The target is a uroporphyrinogen III synthase domain-containing protein from Novosphingobium.

Target sequence: MNPPIVILRPEPGASASLQAAVALGLDAYAFPLFITAAREWDAPAPDAFDALLLGSANALRHGGEGLDAYAGKPAYCVGDVTTQAAVSRGLAVAGQGSGGLQDVLDKVSGHTRLLRLSGEERVTLCPPPGVTVEERVVYASLPAPMPMELARLMGVAALPGLIVMLHSGAAARHFVAECARLGLSRARIVAITIGPRVAQICDETGGWRDVLTASEPSDAAMLALARQTCQTETGLHGTGLDGGLAGQ

Starting nanobody (VHH), numbered sequentially along the chain: DVQLVESGGGLVQPGGSLRLSCAASGRTSSIAYMGWFRQAPGKEREFIGAIMWKYGITYYALSEKGRFTISRDNSKNTLYLQMNSLRPEDTAVYYCAAKLYSSLTDEDNYNYWGQGTLVTVSS

No experiment stands behind these structures or binding outcomes; all are computed predictions.

## Round 1

What verdict would you give the binder edit M52L for binding the target?

Prediction: Unfavourable; binding goes down. In the starting design, Met52 of CDR2 rests against target Tyr29 and Phe31, but with leucine the binder has no reliable placement. Both residues are hydrophobic, so methionine's flexible, unbranched shape may be what suits these rings. The starting design remains the baseline.

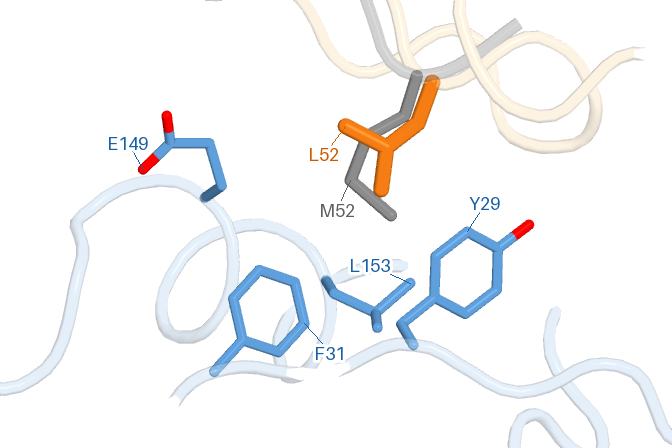
M52L is shown with the old side chain gray, the new one orange, and target Tyr29, Phe31, Glu149 and Leu153 blue. Only one of the repeated predictions is pictured each time, with dashes for its possible hydrogen bonds; the discussion ignores those that don't recur across predictions.

## Round 2

By your best estimate, does Y55L with Y101F strengthen, weaken or preserve binding?

Prediction: The pair weakens it and is dropped. Tyr55 in CDR2 lies against target Pro4, Tyr29, Leu153 and Leu159, while Tyr101 in CDR3 meets target Val22 and Tyr29. Both hydrogen-bond to target Asp27, and Tyr101 also to Tyr29. Neither new side chain can make those bonds, but the variant's pose is uncertain and the two effects cannot be separated.

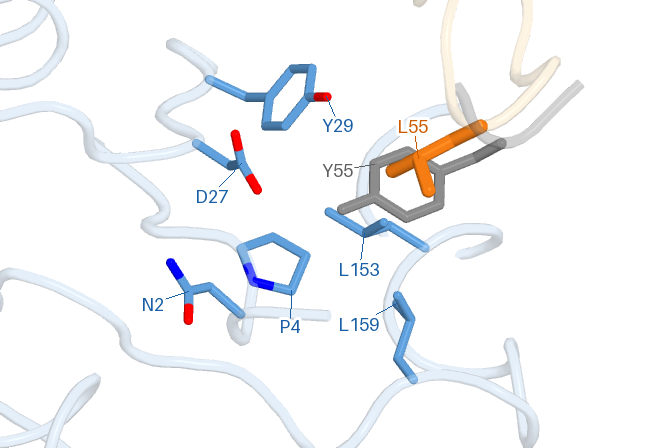
Y55L is shown with target Pro4, Asp27, Tyr29, Leu153 and Leu159.

## Round 3

After L104I, does binding to the target go down?

Prediction: No, it stays about level, and the baseline keeps leucine. Leu104 in CDR3 touches target Leu18, whereas isoleucine finds no lasting partner. That hydrophobic contact therefore seems to contribute little.

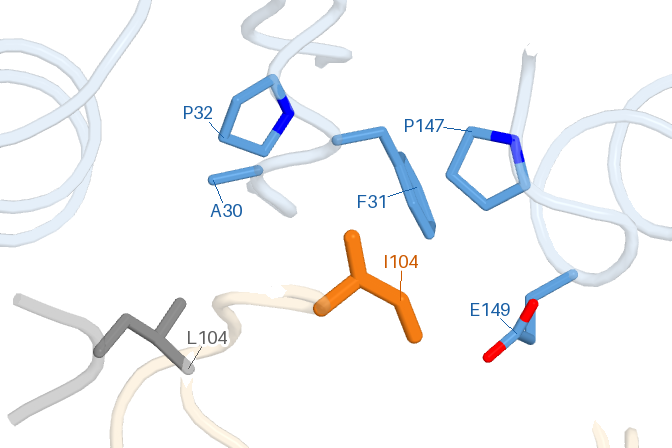
L104I is shown with target Ala30, Phe31, Pro32 and Glu149, the old binder overlaid on the new pose.

## Round 4

What does K54R do to the binder's affinity for the target?

Prediction: It lowers the expected affinity, so lysine stays. Lys54 in CDR2 forms a salt bridge with target Asp27, while the arginine variant cannot be placed with confidence. The positive charge is conserved, which suggests that arginine's longer reach or broader tip fits less well.

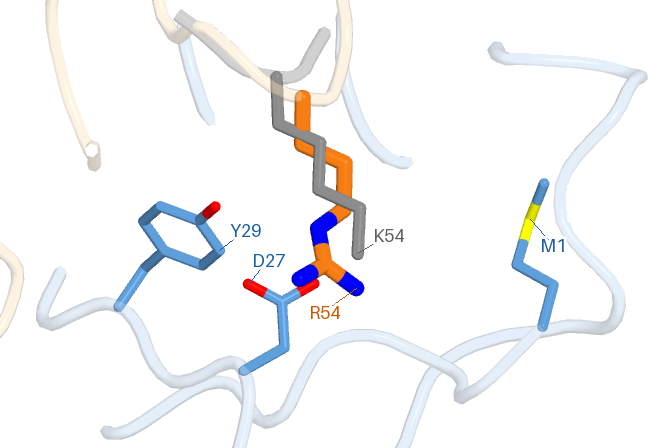
K54R is shown with target Met1, Asp27 and Tyr29.

## Round 5

Does the M52I variant hold onto the target as well as the baseline does?

Prediction: No, it holds on less well and is set aside. Binder Met52 contacts target Tyr29 and Phe31; isoleucine leaves the docking unresolved. With leucine also losing ground, branching appears to suit this site poorly.

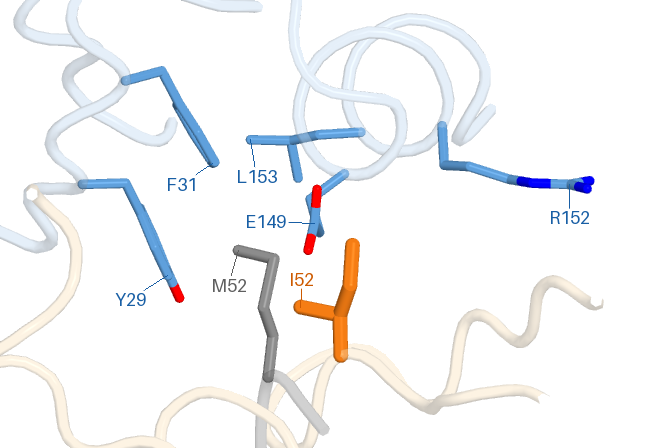
M52I is shown with target Tyr29, Phe31, Glu149, Arg152 and Leu153.

## Round 6

Following Y101P, how does the binder compare with the baseline?

Prediction: It binds better and becomes the baseline. Binder Tyr101 touches target Val22 and Tyr29 and hydrogen-bonds to Asp27 and Tyr29. Proline gives up those bonds and sits against Leu18 and Val22 on a target helix. Its compact nonpolar ring plausibly suits that patch and may also stiffen CDR3.

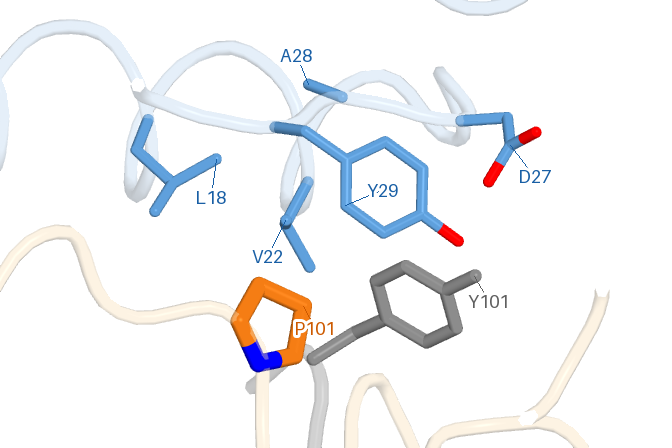
Y101P is shown with target Leu18, Val22, Asp27 and Tyr29.

## Round 7

What verdict would you give Y55N together with P101D?

Prediction: Very unfavourable; binding falls sharply, and neither edit is kept. No dependable pose emerges. Asparagine removes the binder ring that meets target Pro4, Tyr29, Leu153 and Leu159, while aspartate puts a charge where proline meets target Leu18 and Val22. Either could spoil hydrophobic packing.

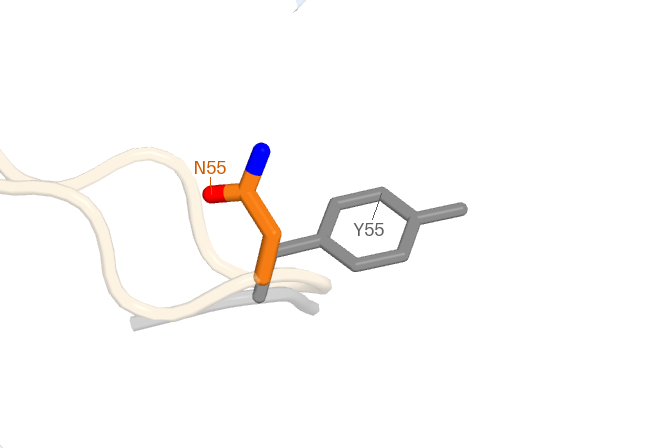
Y55N is shown with the old binder overlaid on the new pose and no target residue near enough to draw.

## Round 8

Would you estimate that Y55F with S102L strengthens, weakens or preserves binding?

Prediction: The pair weakens it greatly, and the baseline stands. Binder Phe55 still meets target Pro4 and Tyr29 but loses Leu153, Leu159 and the hydrogen bond to Asp27. In CDR3, Ser102 only grazes target Leu18, and leucine merely brushes Ser15, Leu18 and Gln19. The missing tyrosine hydroxyl, the added bulk at 102, or both could be responsible.

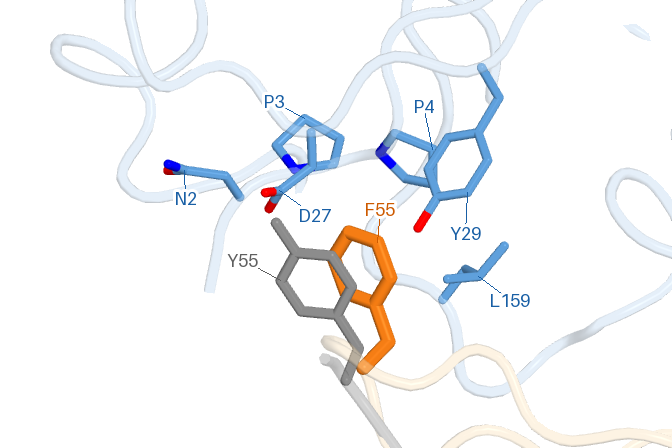
Y55F is shown with target Pro4, Asp27, Tyr29 and Leu159, the old binder overlaid on the new pose.

## Round 9

After I57V and S103T, does binding go down?

Prediction: No, it goes up, and both edits join the baseline. In CDR2, the smaller Val57 keeps target Arg152 and Leu153 but lets go of Glu149 and Val156. In CDR3, Thr103 retains serine's hydrogen bonding to target Glu11 and Ser15 and its contact with Ala14, though not the bond to the Ser15 backbone. It adds packing against Glu11, Ser15 and Ala30.

Meanwhile, binder Tyr55 gains target Met1 and trades its Asp27 hydrogen bond for one to the Asn2 backbone. Threonine's extra methyl may improve the fit, but neither edit is tested alone.

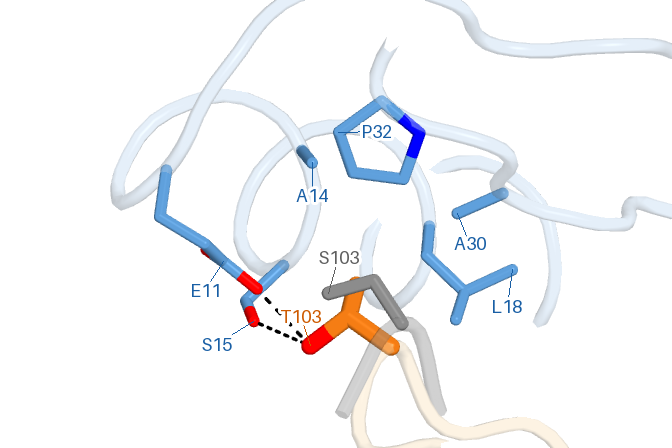
S103T is shown with target Glu11, Ala14, Ser15 and Ala30.

## Round 10

What does Y55N alone do to affinity?

Prediction: It lowers the expected affinity steeply, so tyrosine stays. Binder Tyr55 gathers target Met1, Pro4, Tyr29, Leu153 and Leu159 around it and bonds to the Asn2 backbone. With asparagine, no trustworthy arrangement is found. A short polar side chain probably cannot span this largely hydrophobic surface.

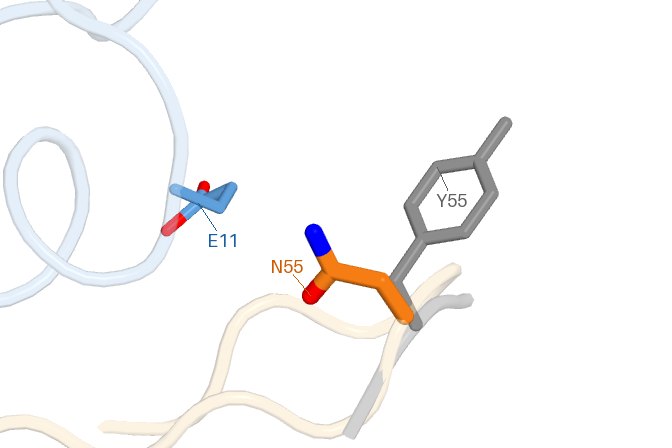
Y55N is shown with target Glu11, the old binder overlaid on the new pose.

## Round 11

With M52L made on the present baseline, does the binder hold on as well as before?

Prediction: No, it holds on less well, and methionine is retained. Binder Met52 now touches target Tyr29 and Leu153, and so does leucine. The contacts do not explain the loss, although it agrees with the earlier edits here.

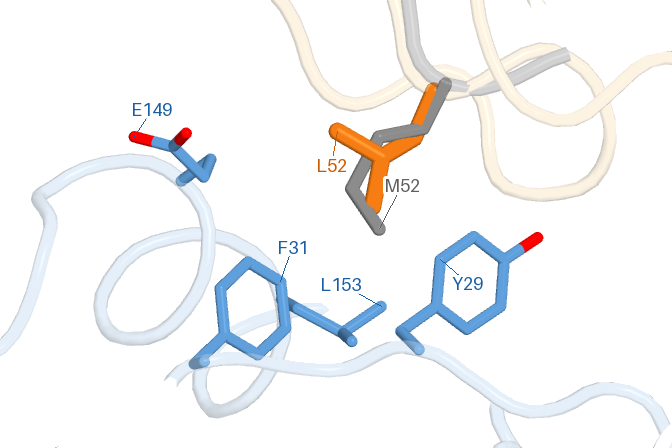
M52L is shown with target Tyr29, Phe31, Glu149 and Leu153.

## Round 12

Following Y55T, how does the binder compare with the baseline?

Prediction: It binds far worse and is discarded. Binder Tyr55 reaches from target Met1 and Pro4 to Tyr29, Leu153 and Leu159, whereas the threonine variant's placement is unclear. Threonine also carries a hydroxyl, so that group seems insufficient without the ring's reach and surface.

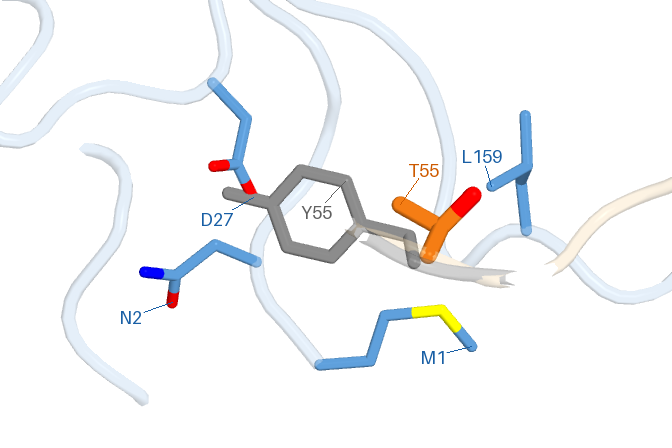
Y55T is shown with target Met1, Asn2, Asp27 and Leu159, the old binder overlaid on the new pose.

## Round 13

What verdict would you give D106F?

Prediction: Favourable; binding goes up, and the edit enters the baseline. Asp106 in CDR3 has no consistent target partner, while phenylalanine leans against target Glu149. Binder Tyr59 also gains a hydrogen bond to the Glu149 backbone and contact with target Arg152. The benefit may come from added packing, from removing a negative charge near a glutamate, or both.

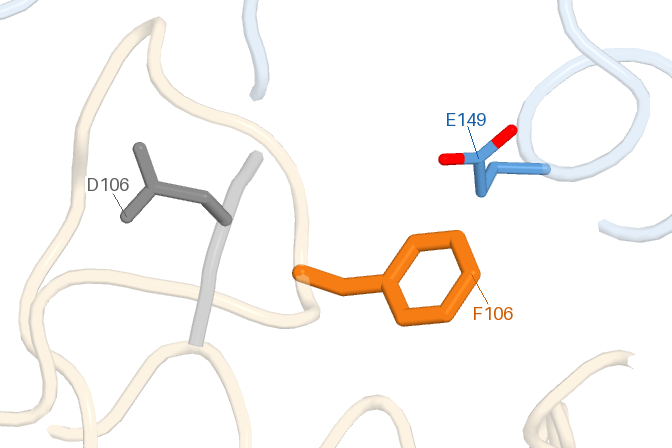
D106F is shown with target Glu149, the old binder overlaid on the new pose.

## Round 14

By your best estimate, does A32S strengthen, weaken or preserve binding?

Prediction: It roughly preserves it, and the baseline keeps alanine. Either residue at this CDR1 position only skims target Tyr29, so the added hydroxyl appears to have little to engage.

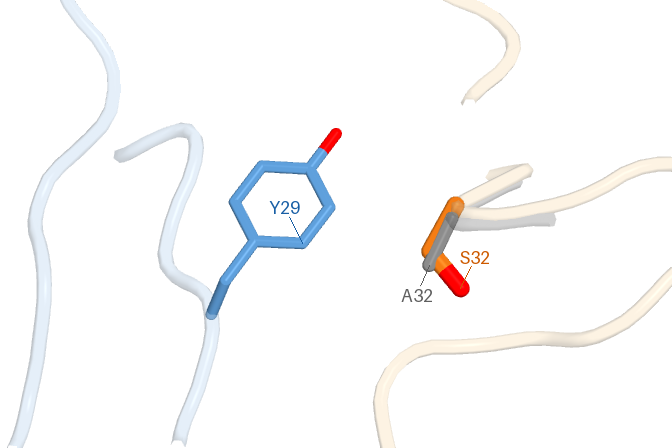
A32S is shown with target Tyr29.

## What the predictions favour

The best design carries I57V, Y101P, S103T and D106F, and is predicted to bind far better than the start, with a confidently modelled interface.

Final sequence: DVQLVESGGGLVQPGGSLRLSCAASGRTSSIAYMGWFRQAPGKEREFIGAIMWKYGVTYYALSEKGRFTISRDNSKNTLYLQMNSLRPEDTAVYYCAAKLPSTLTFEDNYNYWGQGTLVTVSS

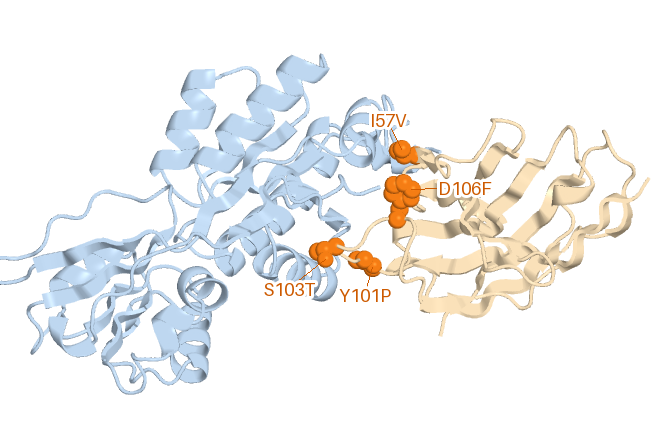
The whole final complex is shown with the target pale blue, the binder pale orange and side chains that differ from the start as orange spheres.

In CDR2, the predictions favour tyrosine at 55. In the final model it covers the hydrophobic patch around target Pro4, Tyr29, Leu153 and Leu159 and hydrogen-bonds to both Asp27 and the Asn2 backbone. They also favour flexible methionine at 52 against target Tyr29, and lysine at 54 opposite target Asp27. Binder Val57, Thr58 and Tyr59 line the target helix around Arg152, and binder Tyr33 meets target Tyr29, though positions 33, 58 and 59 are untested.

In CDR3, they favour compact proline at 101 against target Leu18 and Val22, and phenylalanine over aspartate at 106 beside target Glu149. A small hydroxyl-bearing residue at 103 engages target Glu11 and Ser15, with threonine's gain seen only alongside Val57.

The edits at binder positions 32 and 104 make little predicted difference. The changes to avoid are branched side chains at 52, arginine at 54 and especially small polar residues at 55. Y55L, Y55F, Y101F, P101D and S102L also warrant caution, though each loses only as part of a pair.